# A nanobody against ribosomal protein L18

The nanobody covers a surface of strands and loops, bordered by part of a helix, on 50S ribosomal protein L18 from Hyphomicrobiaceae. Nonpolar side chains lie there among polar and charged ones. All structures and binding effects described here are computed, not measured.

Target sequence: MNDPGFPMADTHTSATERLREITVNGRATRTTAATLAGLVVEQGFAEGRVATAVNGDFVAERARAAARLRDGDNVEILSVRQGG

Starting nanobody: EVQLVESGGGLVKPGGSLRLSCAASGFTISSYITAWFRQAPGKEREFVSAIFISGSTHYADSVKGRFTISRDNAKNSLYLQMNSLRAEDTAVYYCARSGYSRGSGPGSAIDYWGQGTLVTVSS

The predicted pose of the binder on its target:
């Protein structure tokens, strides 16, 4: 069965091969993001407005691009600017 | 249904201490990121502290070293121990639960707020 987003031969296979199974805020998530910074954007967060942790360790914004994601990682993302 | 009920606010002199409590019902507190926010008169609501599902904690710079967040899973409650209080800590303090990403929204937004408890730090 073909999805509407007909596969791009070059990148589709590569993206599928790099899927990671992680948790985000206690919820099972599949992602092709390689880093925490990429994941934050993928999940719809504003990068400068979140606090993040990987496997219980806080990761500051400046460190997220270097924080590589691996299968089984437990990621937590909290928006710290909430309107009242 | 989800409810968050804060208590423990009051009037305290500068340098004093207060402990805020938040009783959660309708969900298991350890399954969500939970947090304290505060809103001073005429200002936007601002982040104070959070405890992640993992148990790790995060604090706003203005309260680091003075405030301690904790939770008691058996009592399904969140706490904020506030020491060395200053006039600028005067605010209504809110308990909050973070939602989860749905893959298309702005991510994990606060989906439930308590009604707040007033803390006044004054001579």

At the outset, binder Ile33 in CDR1 and Phe52 in CDR2 rest against target Leu78, while binder Ile53 and Ser54 hydrogen-bond to target Glu76. CDR3 reaches target Arg27 and Gln43, and the framework meets target Val80 and Gln82. Each variant carries binder substitutions made on the template, the best design so far, and is compared with it.

Variant 1. Ala50→Val replaces a residue that grazes target Leu78, and Ser101→Thr one that hydrogen-bonds to target Gln43. Per the model, the pair probably lowers affinity. Val50 packs against Leu78, but the Gln43 bond disappears, and binder Phe37, Phe52 and His58 lose their packing on target Gln82, Leu78 and Ala51, respectively. The added contact seems not to repay these losses.

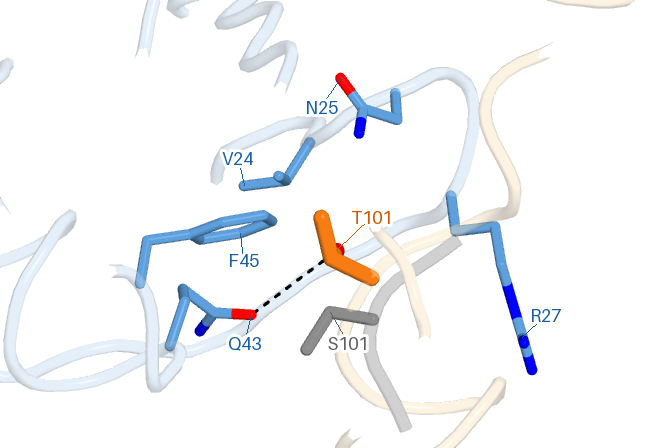
Ser101→Thr, with the old side chain gray, the new one orange, and target residues including Arg27, Gln43 and Phe45 blue. Here and below, any dashes link polar atoms that lie close in one sampled model; some don't hold up in repeat predictions, and the text doesn't count them.

Variant 2. Ile53→Asn is paired with Ser108→Tyr. Ile53 lies against target Asn25 and Glu76, with a backbone hydrogen bond to the latter; Ser108 only brushes target Ser79. Predicted affinity worsens greatly. No reliable pose emerges, though a polar amide may be a poor substitute for isoleucine's hydrocarbon surface.

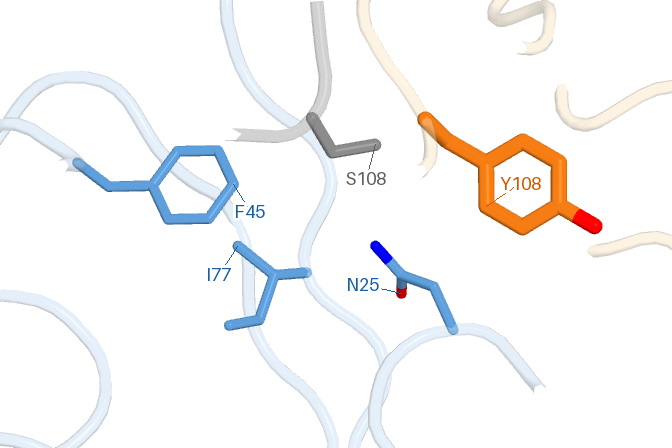
Ser108→Tyr beside target Asn25, Phe45 and Ile77.

Variant 3. Ile53→Val and Ser108→Met alter the same contacts, this time with nonpolar side chains. As a result, expected affinity decreases sharply. The binder cannot be placed with confidence, so the effect of shortening one side chain and lengthening the other stays obscure.

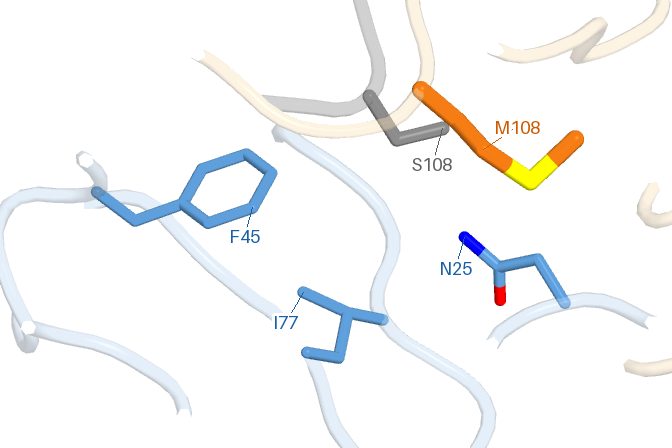
Ser108→Met beside target Asn25, Phe45 and Ile77.

Variant 4. Ile53→Asn returns with Ser56→Gln, whose serine lightly touches target Gly56. By the model's reckoning, this is a far weaker binder than the template. Its pose is uncertain. Suspicion falls on the repeated loss of Ile53, although that change never comes alone.

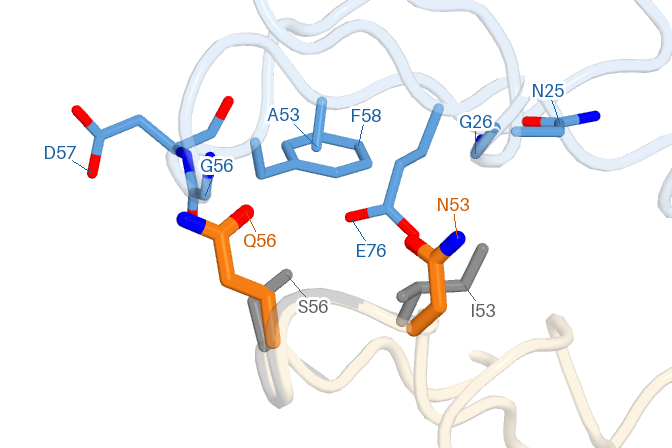
Ser56→Gln and Ile53→Asn laid onto the template's pose, near target Asn25, Gly56 and Glu76.

Variant 5. Ile33→Leu reshapes a side chain resting on target Leu78, and Gly107→Asn replaces a glycine skimming target Gly44 and Phe45. Predicted affinity goes down steeply, and no dependable pose is found. Either altered branching against Leu78 or reduced backbone freedom in CDR3 could be responsible.

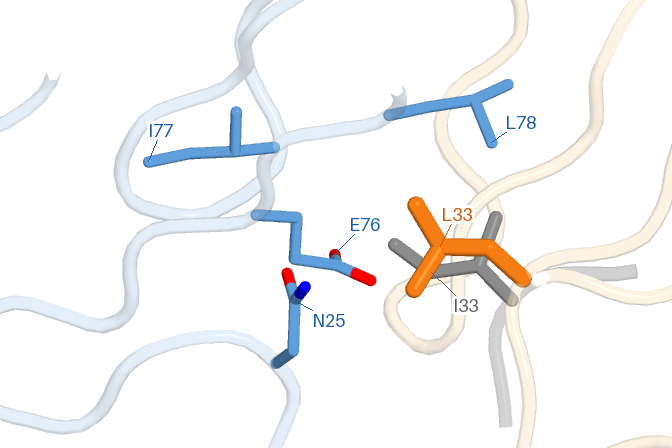
Ile33→Leu with target Glu76, Ile77 and Leu78.

Variant 6. Ile53→Tyr puts a ring at the contact with target Asn25 and Glu76, and Ser98→Phe adds another where serine just reaches target Leu78. Binding drops heavily, per the model. The rigid rings may fit poorly, but there is no trustworthy pose to confirm it.

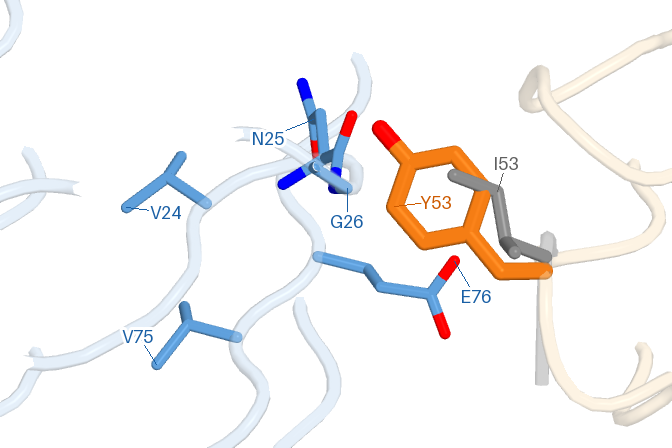
Ile53→Tyr laid onto the template's pose, near target Asn25, Gly26 and Glu76.

Variant 7. Phe52→Ile removes a ring spanning target Ala51, Thr52, Ala53, Glu76 and Leu78; Ile110→Gly removes a side chain grazing target Leu78 and Gln82. The model indicates that the pair probably lowers affinity greatly. No pose is well defined. Small alanines can form a shallow floor for a flat ring, which isoleucine may cover less well.

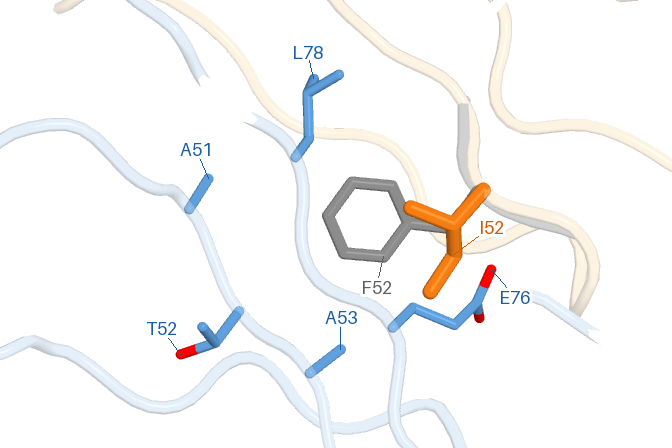
Phe52→Ile laid onto the template's pose, over target Ala51, Ala53 and Leu78.

Variant 8. Ile53→Val and Ile110→Val each trim one carbon, the first beside target Asn25 and Glu76, the second near target Leu78 and Gln82. Computed affinity worsens markedly, leaving no convincing pose. Even conservative substitutions appear able to unsettle this interface.

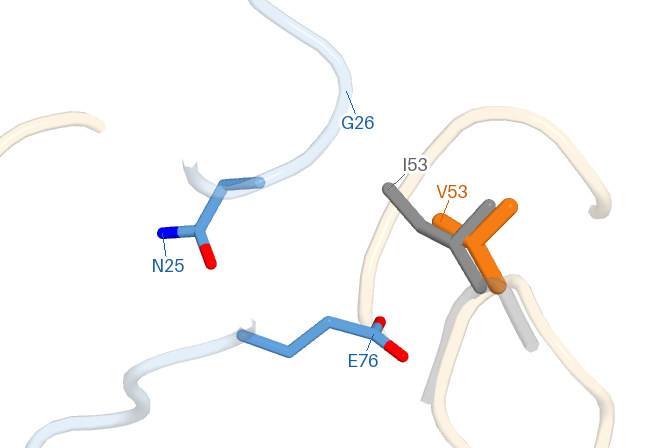
Ile53→Val laid onto the template's pose, near target Asn25, Gly26 and Glu76.

Variant 9. Tyr100→Pro replaces a ring lying against target Arg27, and Pro106→Glu a residue in marginal contact with target Gly44 and Phe45. As a result, predicted affinity increases, and this variant becomes the template. Pro100 still meets Arg27, Glu106 grazes Gly44, and binder Phe37 loses its packing on target Gln82. These contacts do not explain the gain; relocating a proline may favor a suitable CDR3 conformation.

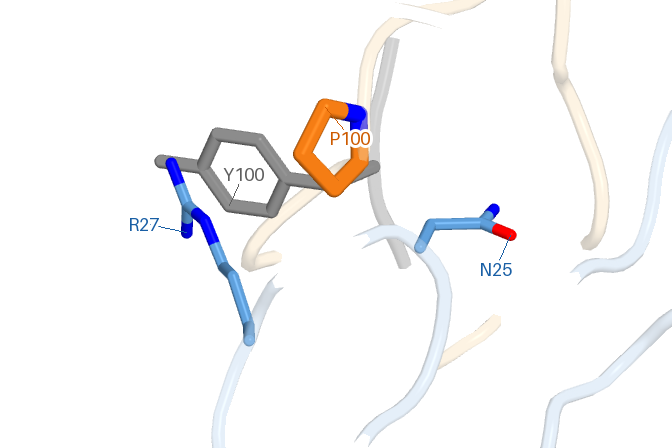
Tyr100→Pro with target Asn25 and Arg27.

Variant 10. Phe52→Leu replaces the ring over target Ala51, Ala53 and Leu78, while Gly105→Ser alters a residue hydrogen-bonded, backbone to backbone, with target Gly44. The model rates this a far weaker binder than the template and settles on no pose. Leucine may lack the ring's breadth, or serine may strain the loop.

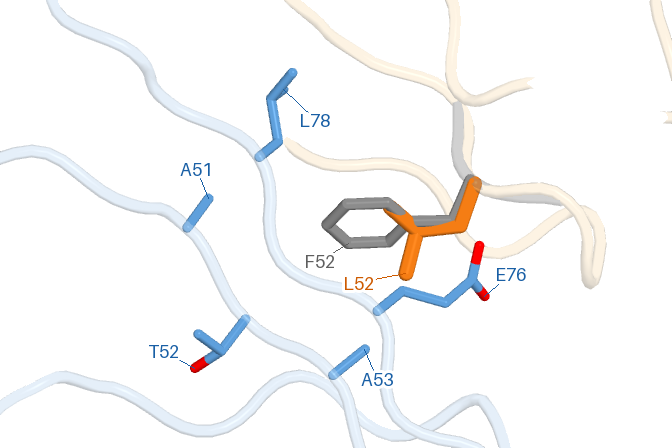
Phe52→Leu laid onto the template's pose, over target Ala51, Ala53 and Leu78.

Variant 11. Ser98→Met enlarges a residue that scarcely reaches target Ile77 and Leu78, and Ile110→Tyr one that only brushes Leu78. Predicted affinity goes up, and both substitutions join the template. Met98 packs against target Phe45 and Leu78. Tyr110 lies on target Ser79 and Gln82 and hydrogen-bonds to the Ser79 backbone. The pose shifts: binder Phe37 trades target Val80 for Arg81 and Gln82, binder Ala50 gains target Leu78, and binder Phe52 leaves target Thr52. Flexible methionine plausibly fills a nonpolar gap while tyrosine supplies both surface and a polar anchor, though their contributions cannot be separated.

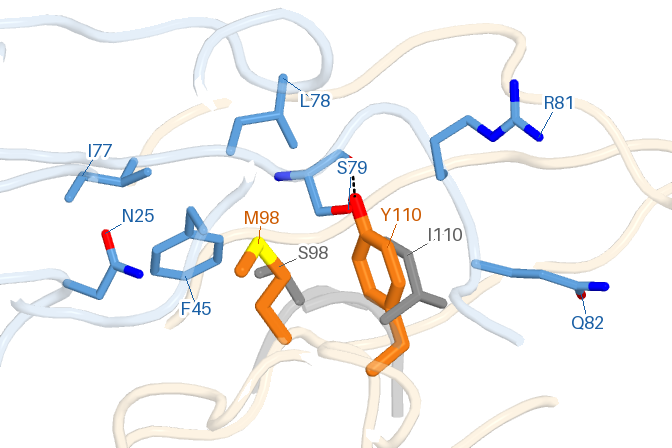
Ser98→Met and Ile110→Tyr among target Phe45, Leu78, Ser79 and Gln82.

Variant 12. Phe52→Met replaces the ring on target Ala51, Ala53, Glu76 and Leu78, and Pro100→Glu the proline on target Arg27. Modelled binding drops sharply. Met52 keeps Glu76 and Leu78 but misses the alanines, and binder Ile53 stops packing on Glu76. Glu100 still meets Arg27, yet any attraction between their charges is apparently outweighed.

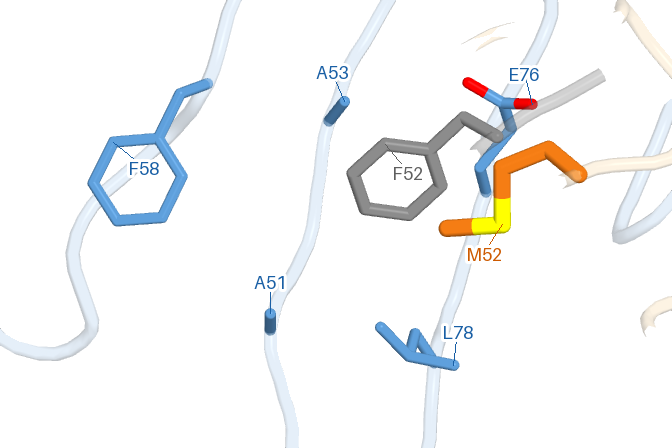
Phe52→Met with target Ala51, Ala53, Glu76 and Leu78.

Variant 13. Ile53→Val shortens the side chain on target Asn25 and Glu76, and Pro100→Tyr restores the original neighbor of target Arg27. Per the model, affinity probably falls a long way. Val53 keeps the backbone hydrogen bond to Glu76 but loses the packing, while Tyr100 maintains contact with Arg27. Valine seems too short, and losing the proline may add to the cost.

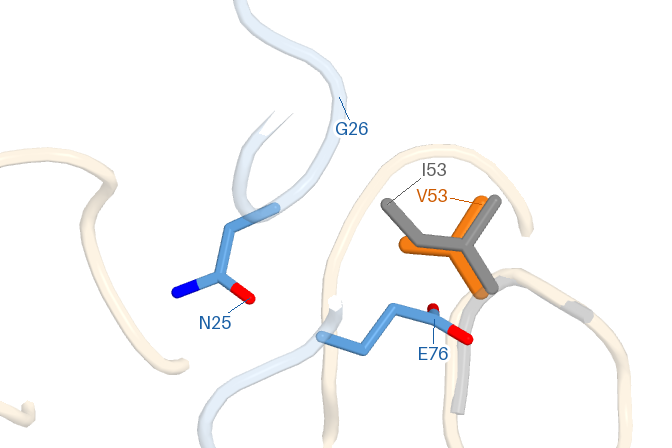
Ile53→Val with target Asn25, Gly26 and Glu76.

Variant 14. Pro100→Tyr, at target Arg27, now accompanies Tyr110→Leu, which replaces the residue bonded to target Ser79 and lying against it and Gln82. Predicted affinity worsens greatly. Tyr100 meets Arg27, but Leu110 merely grazes its partners. Binder Phe37 and Ser108 lose their hold on Gln82, and binder His58 on target Leu78, although binder Phe52 regains target Thr52. Tyr110 may therefore support contacts beyond its own.

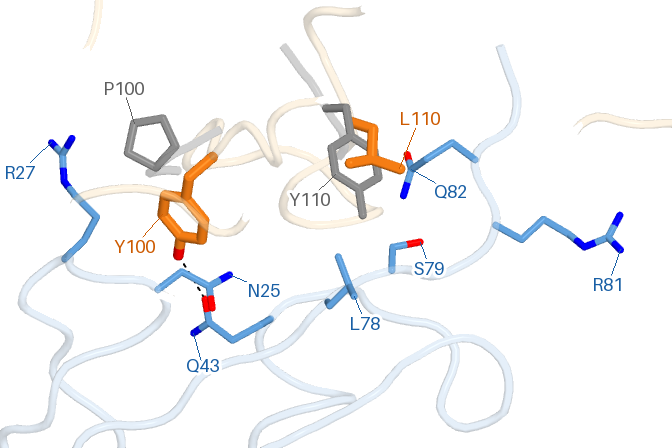
Tyr110→Leu and Pro100→Tyr with target Arg27, Ser79 and Gln82.

Variant 15. Phe52→Ser takes the ring off target Ala51, Ala53, Glu76 and Leu78; Ser108→Val replaces a hydrogen-bond partner of the target Gln82 backbone. As a result, expected affinity decreases steeply. Ser52 touches and hydrogen-bonds to Glu76 alone, binder Ile53 loses its packing there, and Val108 exchanges the Gln82 bond for contact with target Phe45. A new polar bond seems poor compensation for broad nonpolar cover.

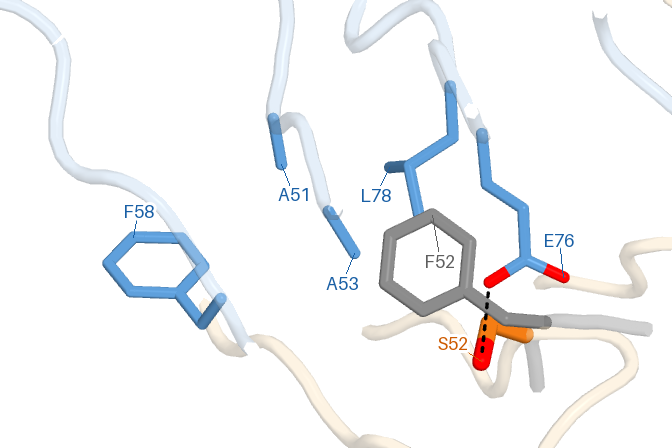
Phe52→Ser with target Ala51, Ala53, Glu76 and Leu78.

Variant 16. Ile33→His and Ile53→Asn bring polar groups to the contacts with target Leu78 and with target Asn25 and Glu76. By the model's reckoning, the variant binds far more weakly than the template. No credible pose results, so lost hydrophobic packing is only a plausible cause.

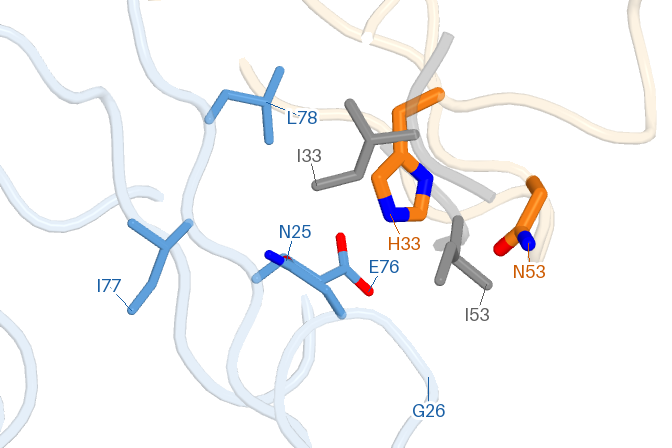
Ile33→His and Ile53→Asn near target Asn25, Glu76 and Leu78.

Variant 17. Ile33→Ser shrinks a partner of target Leu78, and Ser54→His enlarges a residue hydrogen-bonded to target Glu76. Predicted affinity goes down. His54 retains those bonds, packs on Glu76 and target Gly56, and takes over binder Ser56's bond to the Gly56 backbone. Binder Phe52 and Met98 gain target Thr52 and Ser79, respectively. However, Ser33 only skims Glu76 and Leu78, and binder His58 also leaves Leu78. Uncovering that leucine may outweigh the gains.

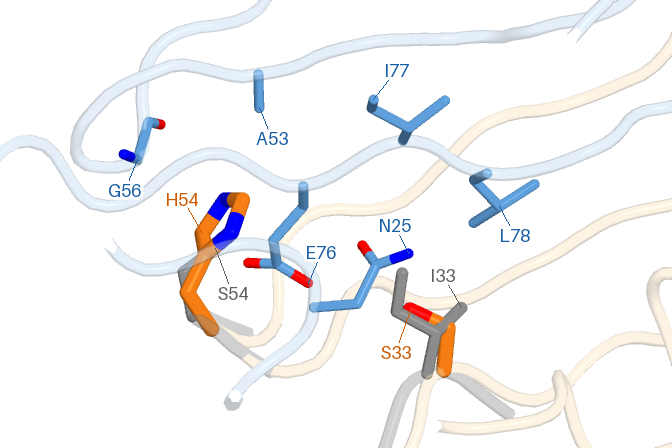
Ser54→His and Ile33→Ser with target Gly56, Glu76 and Leu78.

Variant 18. Ser56→Phe replaces the serine bonded to the backbone of target Gly56, and Gly105→Thr a glycine now without stable target contact. Binding drops, per the model. Phe56 gives up the bond and rests on target Phe58, Thr105 finds no steady partner, and binder Ser108 loses its bond to target Gln82. The aromatic contact apparently fails to offset the lost bonds.

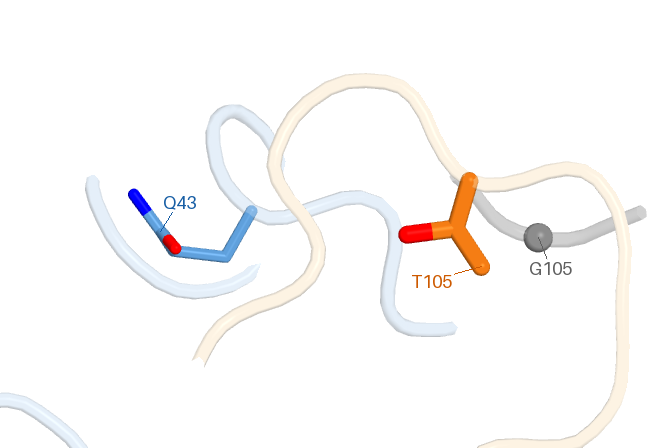
Gly105→Thr near target Gln43, with the template laid onto the new pose.

The best design is variant 11, which carries Ser98→Met, Tyr100→Pro, Pro106→Glu and Ile110→Tyr, all in CDR3. It is predicted to bind far better than the starting nanobody.

Final sequence: EVQLVESGGGLVKPGGSLRLSCAASGFTISSYITAWFRQAPGKEREFVSAIFISGSTHYADSVKGRFTISRDNAKNSLYLQMNSLRAEDTAVYYCARMGPSRGSGEGSAYDYWGQGTLVTVSS

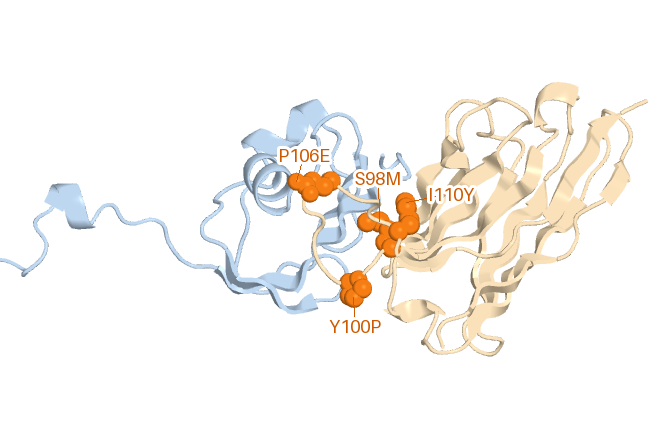
The final complex, with the target pale blue, the binder pale orange, and side chains that differ from the start as orange spheres.

The predictions favor a binder that surrounds target Leu78 with nonpolar side chains: isoleucine at binder position 33, methionine at 98, and a phenylalanine at 52 that also covers target Ala51 and Ala53. Around this center, they favor binder Ile53 and Ser54 at target Glu76, and binder Ser56, Ser108 and Tyr110 as hydrogen-bond partners for the target backbone. Binder Pro100 meets target Arg27 and is favored together with Glu106, while the framework covers target Val80 through Gln82.

Because substitutions come in pairs, each single preference is an inference. The predictions argue most consistently against replacing binder Ile33, Phe52 or Ile53, even with similar residues, and also against trading hydrogen bonds to the target backbone for peripheral packing. They favor keeping the CDR1 and CDR2 contacts intact while selected CDR3 side chains extend toward target Phe45, Leu78 and Ser79.